# Exploring replacements in a minibinder against a chalcid odorant binding protein

The target is putative odorant binding protein 84 from Chalcidoidea.

Target sequence: MRRSILITSILIILISQYKLVKCKKMNLDELRDMLRPMSKSCKSKTGVSDEMVAATHQGIFPREKPLMCYFKCLSVMLKVMNKQGEIKPKDVERQIDLLVIPELAPTLKKIGTDCYNKVAPTNDACAYAFEIVMCGYQTDPKYYFLP

Starting minibinder: DEEERRRRYEEVMAAYDDYADDEESDPYDQEIMMLFNQYLYANDYGDEDAEEIAEEFFALMRQLA

Here is the predicted structure of the unmutated complex.
């Protein structure tokens, strides 16, 4: 009599298990993988080319609006910049602690703090995000993970 | 259909943008970000699960309100 309900309940449990969100801190490769869907969305939103983004991995950061706004888009999605283009150090540290393994977190925090102190804020949020990201790359390219 | 997918995508993006702009910490922050990321991935591939993930995302967002 209850065999149908039991089978249905098992299927619901199995579906729920596969959708269970697992809270896990990430290393650099995992951060890059987590960012790939957001990167694709931000590329579509800003019109930046794949070639221009790929060039940043070779240290080439052209001051083109699509690339600058691509970095703003990612920064906002990660909750490290608000829509008004403000970066608050406590928000950056909180996101690093939330997302990043303890072995990596101090290094990323230091790069973030150093660049926050070096780069003057501006009313152009896209330009501000661009300068912060480029500063991060220049500080230590090995930790540059934006896809 | 594609127009329905586009409308849903815009709804999810708008809700996430409002969440991302919120400076207060939330005990569900990692879960919200992971659901949003899963939605983007599923939606991009036309995966039928995209709608179910969006419903879970909105259910979680309502707990914030």
């Amino acid at each position: 009599m209850r065999r149908s309900i039991l089978i249905t309940s098992i299927l619901i449990i199995l579906i729920s298990q596969y959708k269970l969100v697992k809270c896990k801190k990430m290393n650099l490769d995992e951060l890059r993988d987590m960012l790939r869907p957001m990167s694709k969305s931000c590329k579509s939103k800003t019109g930046v080319s794949d070639e221009m983004v790929a060039a940043t991995h070779q240290g080439i950061f052209p001051r083109e609006k699509p690339l600058m706004c691509y970095f703003k888009c990612l920064s906002v999605m990660l909750k490290v910049m608000n829509k008004q283009g403000e970066i608050k150090p406590k928000d950056v540290e909180r996101q690093i602690d939330l997302l990043v393994i303890p072995e990596l977190a101090p290094t990323l925090k230091k790069i973030g703090t150093d660049c926050y102190n070096k780069v003057a804020p501006t009313n152009d949020a896209c330009a501000y995000a661009f300068e912060i990201v480029m500063c991060g790359y220049q500080t230590d390219p090995k930790y540059y993970f934006l896809p | 259909d594609e127009e329905e997918r586009r409308r849903r995508y815009e709804e999810v993006m708008a809700a996430y943008d409002d969440y991302a702009d919120d400076e207060e910490s939330d005990p569900y922050d990692q879960e919200i970000m992971m659901l949003f990321n899963q939605y983007l991935y599923a939606n991009d591939y036309g995966d039928e699960d995209a709608e179910e993930i969006a419903e879970e995302f909105f259910a979680l967002m309502r707990q914030l309100a």

Every structure and every effect on binding described here is a computer prediction, not a measurement.

## M34Q/Y41E

The first variant combines M34Q and Y41E in the binder's second helix, and it ranks far lower than the starting design, which serves as the reference. In that design, binder Met34 grazes the target's own Met34, while Tyr41 rests against target Pro37. Both replacements trade nonpolar surface for polar groups. The variant cannot be placed reliably on the target, and this pair alone does not show which replacement is responsible.

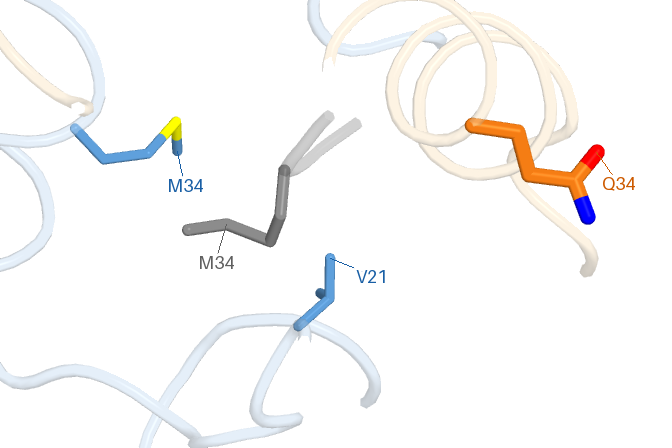
M34Q beside target Val21 and Met34, overlaid on the reference pose, with the old side chain in gray, the new one in orange and target residues in blue. Dashes in these pictures mark polar contacts in a single prediction; some don't hold up in repeat predictions, and the text doesn't count them.

## Y41E

On its own, Y41E has a strongly negative predicted effect, so M34Q is not needed for a large drop. An aromatic ring is a good partner for a proline, and a charged glutamate probably cannot cover target Pro37 as tyrosine does. This remains an inference, because the variant has no dependable bound structure.

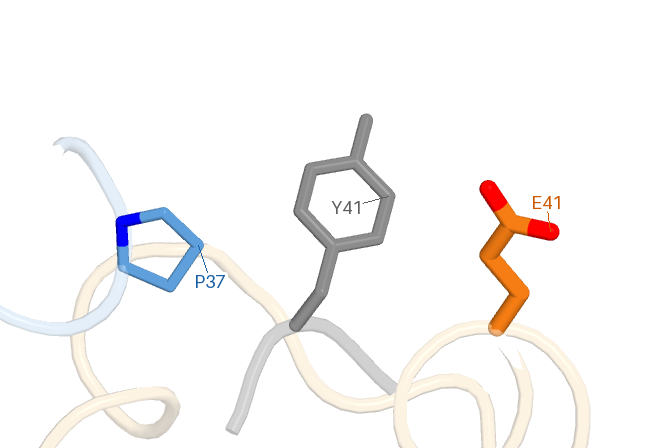
Y41E next to target Pro37, overlaid on the reference pose.

## E56G

With E56G in the third helix, the binder ranks far lower. Its Glu56 only brushes target Lys19, which hardly explains so large a loss, and the variant's placement is uncertain. Glycine may loosen the helix, although the glutamate itself could also matter.

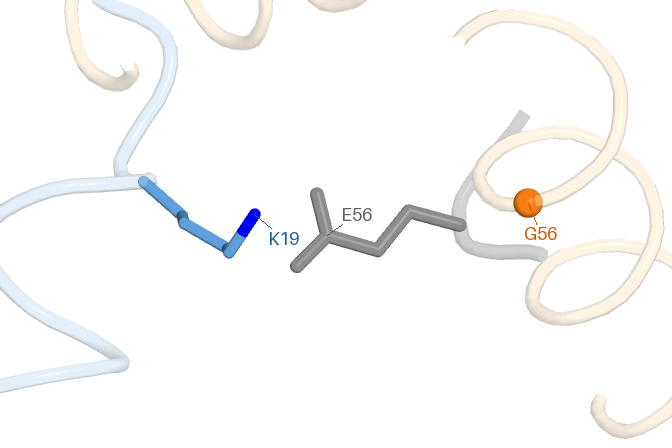
E56G near target Lys19, overlaid on the reference pose.

## D17E

The predicted effect of D17E, in the first helix, is neutral. Binder Asp17 lies against target Lys83, whereas the longer glutamate forms a salt bridge with target Lys45. Exchanging one lysine partner for another appears to be an even trade, and the reference keeps Asp17.

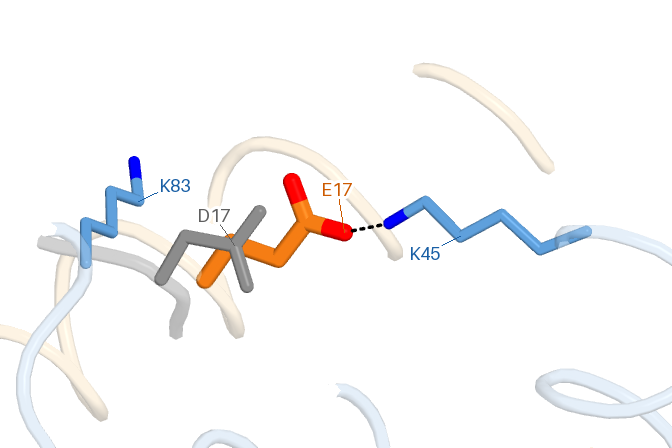
D17E with target Lys45 and Lys83.

## E56Y

Placing tyrosine at binder position 56, E56Y, has a strongly negative predicted effect. No trustworthy pose shows what becomes of the faint contact with target Lys19. Since both glycine and tyrosine fare badly, backbone flexibility cannot be the whole explanation. Both remove a negative charge, which may support the binder's fold or its attraction to this lysine-rich site.

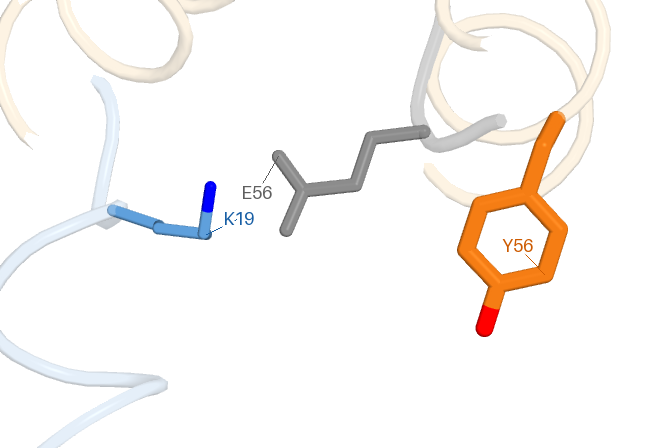
E56Y near target Lys19, overlaid on the reference pose.

## D17N

The D17N variant ranks lower than the reference. Asparagine is about the size of the aspartate that meets target Lys83, but it is uncharged, and the binding mode becomes uncertain. Given that glutamate is tolerated, charge seems to matter more than length at this position.

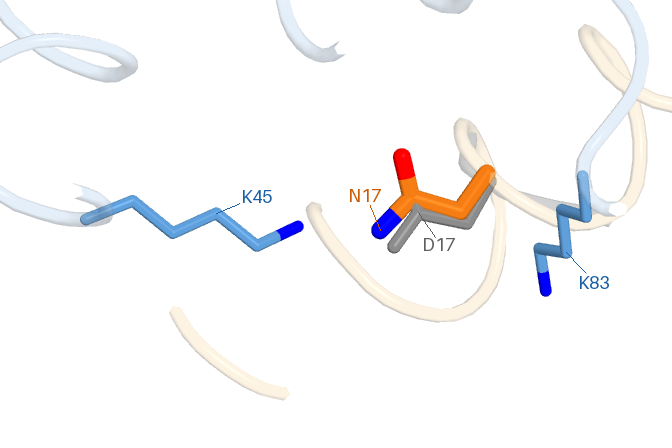
D17N with target Lys45 and Lys83, overlaid on the reference pose.

## Y16H/L35F

Together, Y16H in the first helix and L35F in the second have a strongly negative predicted effect. Binder Tyr16 sits against target Met77 and hydrogen-bonds to its backbone, while binder Leu35 has no consistent partner on the target. Losing the tyrosine is a plausible cause, but the variant has no reliable pose and the two effects cannot be separated.

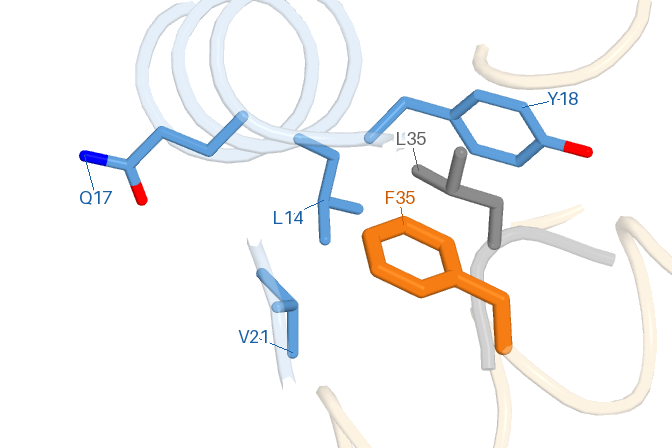
L35F with target Leu14, Gln17, Tyr18 and Val21.

## E23P

E23P, in the loop after the binder's first helix, leaves the ranking about the same. Glu23 forms a salt bridge with target Lys88 and a hydrogen bond with target Asn82, but it also lies near the target's acidic Glu86 and Asp91. Proline only skims target Asp91 and Arg94, while binder Gln30 gains a hydrogen bond to the backbone of target Cys23. That bond and the relief of repulsion may offset the lost attractions. The replacement is not kept.

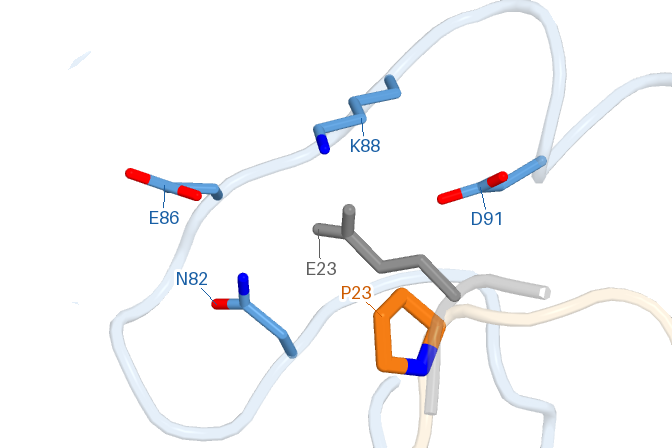
E23P among target Asn82, Glu86, Lys88 and Asp91.

## D29T

Early in the second helix, D29T has a positive predicted effect. Binder Asp29 forms a salt bridge with target Lys79, whereas threonine nestles against both that lysine and target Leu98. Elsewhere, the backbone of binder Tyr19 gains a hydrogen bond to Lys79, and binder Tyr9 loses its bond to target Ser41.

Threonine's methyl group probably suits this partly nonpolar spot, a reminder that a salt bridge is not always the best use of a position. This variant becomes the reference.

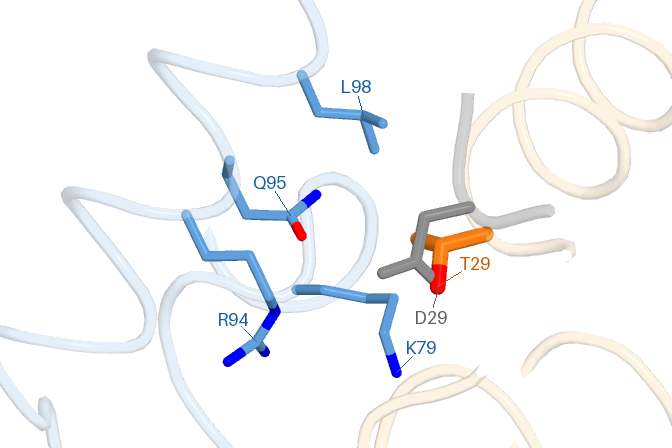
D29T with target Lys79, Arg94, Gln95 and Leu98.

## E23W

Adding E23W gives a variant that ranks lower than the new reference. Tryptophan leans on target Arg94, giving up the glutamate's bonds to target Asn82 and Lys88, and the binder shifts. Its Tyr9, Met13 and Tyr16 gain contacts, while its Tyr19, Ala20 and Asp21 lose some. Because proline is tolerated here in the starting design, the bulky ring and the rearrangement are likelier causes than the lost charge alone.

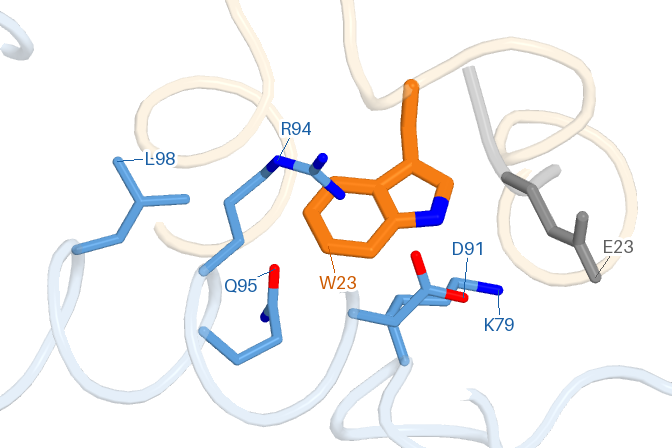
E23W with target Lys79, Asp91, Arg94, Gln95 and Leu98, with the reference binder overlaid on the new pose.

## Y41P

The predicted effect of Y41P is strongly negative. Binder Tyr41 touches target Pro37 only lightly in the current reference, yet the variant has no well-defined placement. Proline lacks the backbone hydrogen that a helix needs and may distort this one. As glutamate is also costly here, the tyrosine may contribute more than its modest contact suggests.

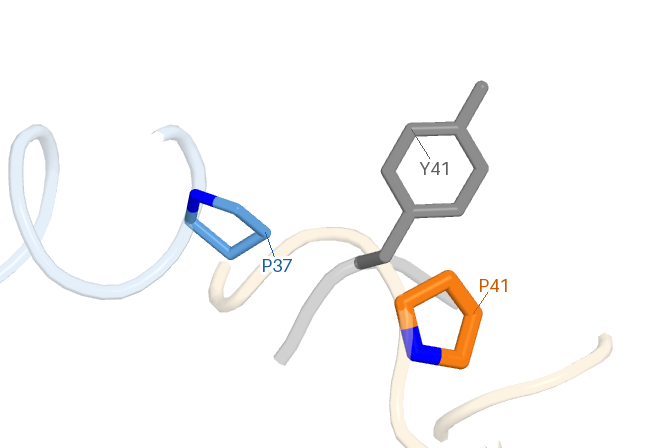
Y41P next to target Pro37, overlaid on the reference pose.

## D21Y/L40Y

A variant with two new tyrosines, D21Y/L40Y, ranks lower. In the reference, binder Asp21 contacts target Lys83 and hydrogen-bonds to its backbone, and binder Leu40 fits against target Pro37 and Met38. The rings could disrupt the polar contact or crowd the nonpolar one, but the pose is uncertain and neither replacement is isolated.

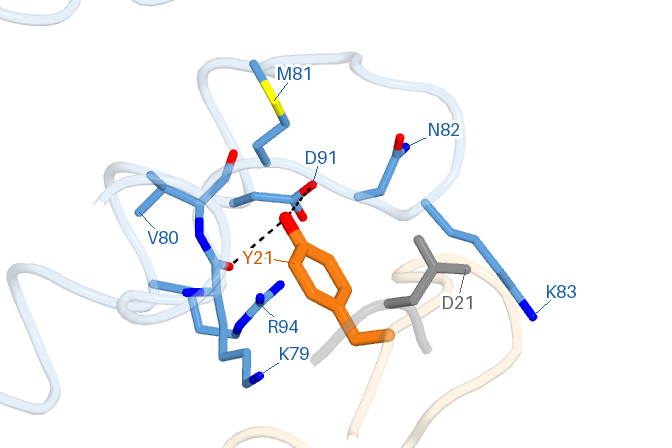
D21Y with target residues including Lys79, Asn82, Lys83 and Arg94.

## D26T/N37S

Pairing D26T in the loop with N37S in the second helix has a strongly positive predicted effect. Binder Asp26 has no lasting contact, while threonine just reaches target Leu98. Binder Ser37 keeps the asparagine's contact with target Met34 and the hydrogen bond to its backbone, but no longer lies against target Pro37.

Other contacts change too. Binder Gln30 now meets target Leu99, and binder Met33 adds target Met34 and Lys79. The binder's Asp21 and Glu23 lose their hydrogen bonds to target Lys83 and Asn82, and Glu23 escapes the like charge of target Glu86. A smaller side chain and a less charged loop may let the second helix settle more snugly, though neither replacement can be credited alone. Both join D29T in the reference.

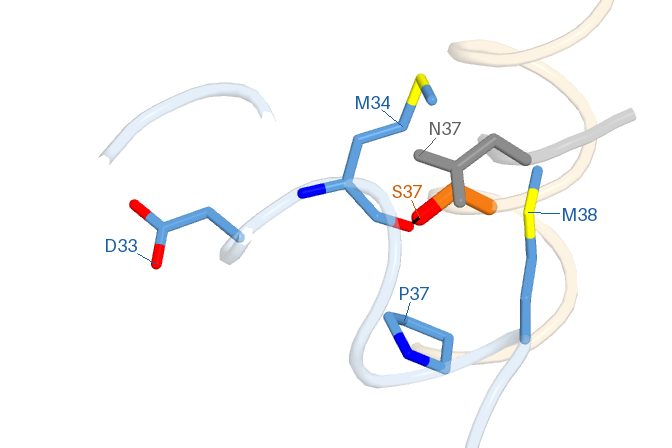
N37S with target Asp33, Met34, Pro37 and Met38.

## Y16I

Y16I ranks far lower than the updated reference. Isoleucine has neither the ring that binder Tyr16 lays against target Met77 nor a hydroxyl to bond with that residue's backbone, and no convincing pose emerges. This single replacement shows that the predictions depend on the tyrosine, which fits the earlier Y16H/L35F result.

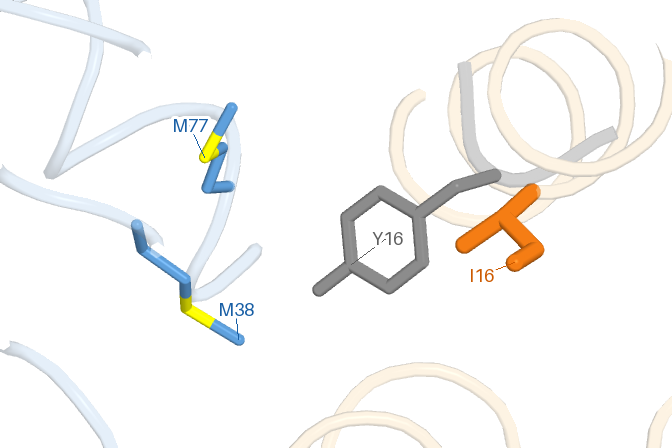
Y16I with target Met38 and Met77, overlaid on the reference pose.

## D21E

Lengthening an acidic side chain with D21E has a negative predicted effect. Both aspartate and glutamate rest against target Lys83, and binder Glu23 even gains a contact with target Asn82, so the contacts do not explain the drop. The same exchange is neutral at binder position 17: how conservative a replacement is depends on where it sits.

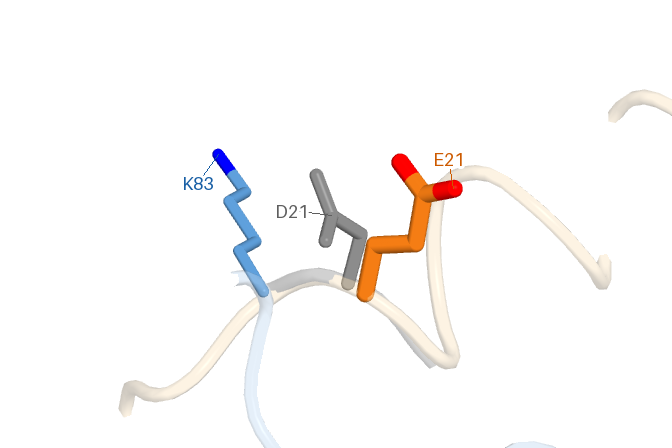
D21E beside target Lys83.

## Q30L

With Q30L in the second helix, the binder ranks higher. Its Gln30 touches target Cys23, Lys24, Met26 and Leu99 and hydrogen-bonds to the backbone of Lys24. Leucine gives up that bond, keeps all those neighbors and adds target Lys25. Binder Glu23 also forms a salt bridge with target Lys88.

These surroundings offer plenty of nonpolar surface, including the lysines' carbon chains, so a hydrophobic side chain is probably worth more than the hydrogen bond. Q30L is carried into the reference.

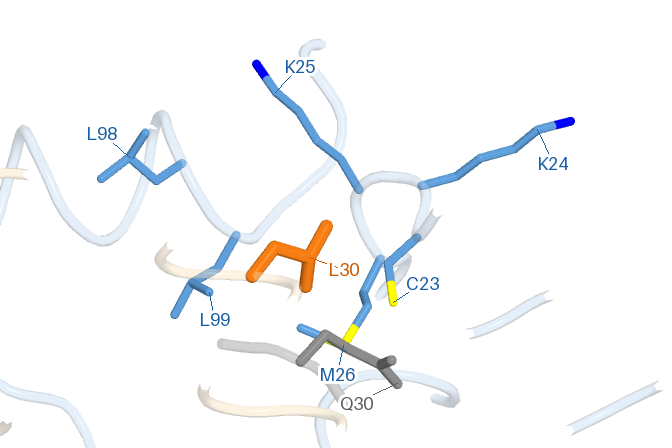
Q30L among target Cys23, Lys24, Lys25, Met26, Leu98 and Leu99.

## A20W

A20W, late in the first helix, makes essentially no difference to the ranking. Binder Ala20 has only glancing contact with target Val76, Met77 and Lys79, whereas tryptophan spreads across target Lys79, Met81, Asn82 and Asp91. The binder moves, gaining interactions through its Tyr16 and Asp18 but losing others through its Tyr19, Asp21 and Asp22. The gains and losses seem to cancel, and alanine stays.

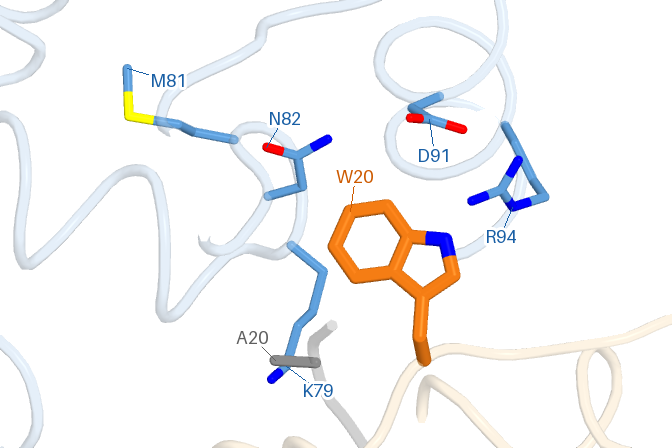
A20W with target Lys79, Met81, Asn82, Asp91 and Arg94, with the reference binder overlaid on the new pose.

## E24W

For the loop replacement E24W, the predicted effect is strongly negative. Binder Glu24 is just within reach of target Lys79, and tryptophan finds no stable partner. As the pose changes, the backbones of binder Tyr19 and Asp22 lose their hydrogen bonds to Lys79, and binder Glu23 loses its salt bridge with target Lys88. New contacts between binder Tyr16 and that same Lys79 apparently fail to compensate, and the reference is unchanged.

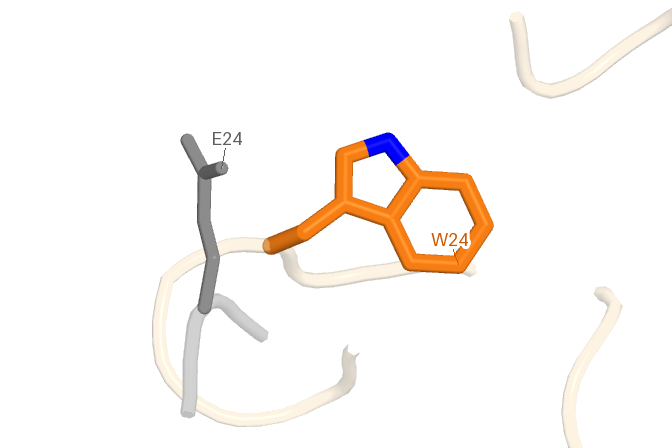
E24W, with no target residue close enough to be drawn.

## D26T/D29T/Q30L/N37S

The best design overall carries D26T/D29T/Q30L/N37S. It ranks far higher than the starting minibinder, and its interface is predicted with confidence.

Final sequence: DEEERRRRYEEVMAAYDDYADDEESTPYTLEIMMLFSQYLYANDYGDEDAEEIAEEFFALMRQLA

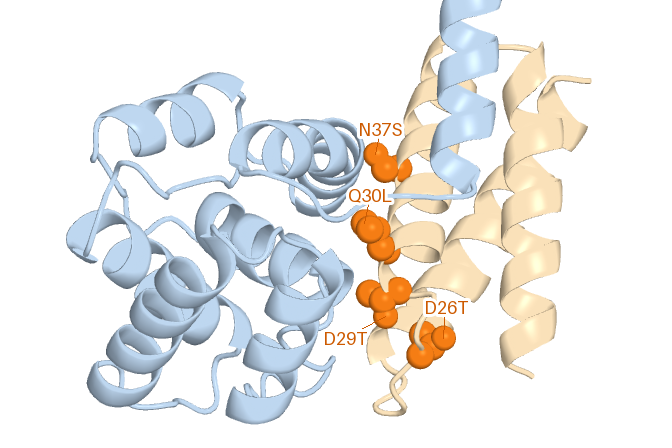
The final complex, with the target in pale blue, the binder in pale orange and the side chains that differ from the start as orange spheres.

## What this target wants from a binder

The predictions favor a largely nonpolar face on the binder's second helix. Leu30 covers the target's loop from Cys23 to Met26 along with Leu99, and Met33 reaches target Met34, Leu78, Lys79 and Leu99. The binder's Phe36, Leu40 and Tyr41 extend this face over target Met77, Met38 and Pro37, and its Asp44 ends it with a salt bridge to target Lys40. Small, uncharged side chains are favored at binder position 29 and, as a pair, at 26 and 37. The roles of Met33, Phe36 and Asp44 rest on modelled contacts alone.

On the first helix and loop, the predictions favor tyrosine at position 16 against target Met77, and a backbone shape that lets binder Tyr19 and Asp22 hydrogen-bond to target Lys79. They also prefer an acidic residue at binder position 17, aspartate at 21 and, on the third helix, glutamate at 56, though the contacts leave the last two preferences unexplained.

The replacements to avoid, by these predictions, are those that remove binder Tyr16 or Tyr41, neutralize positions 17 or 56, or put tryptophan at loop positions 23 or 24. Extra bulk brings no predicted gain in these variants, and every retained replacement is uncharged and similar in size to the original or smaller.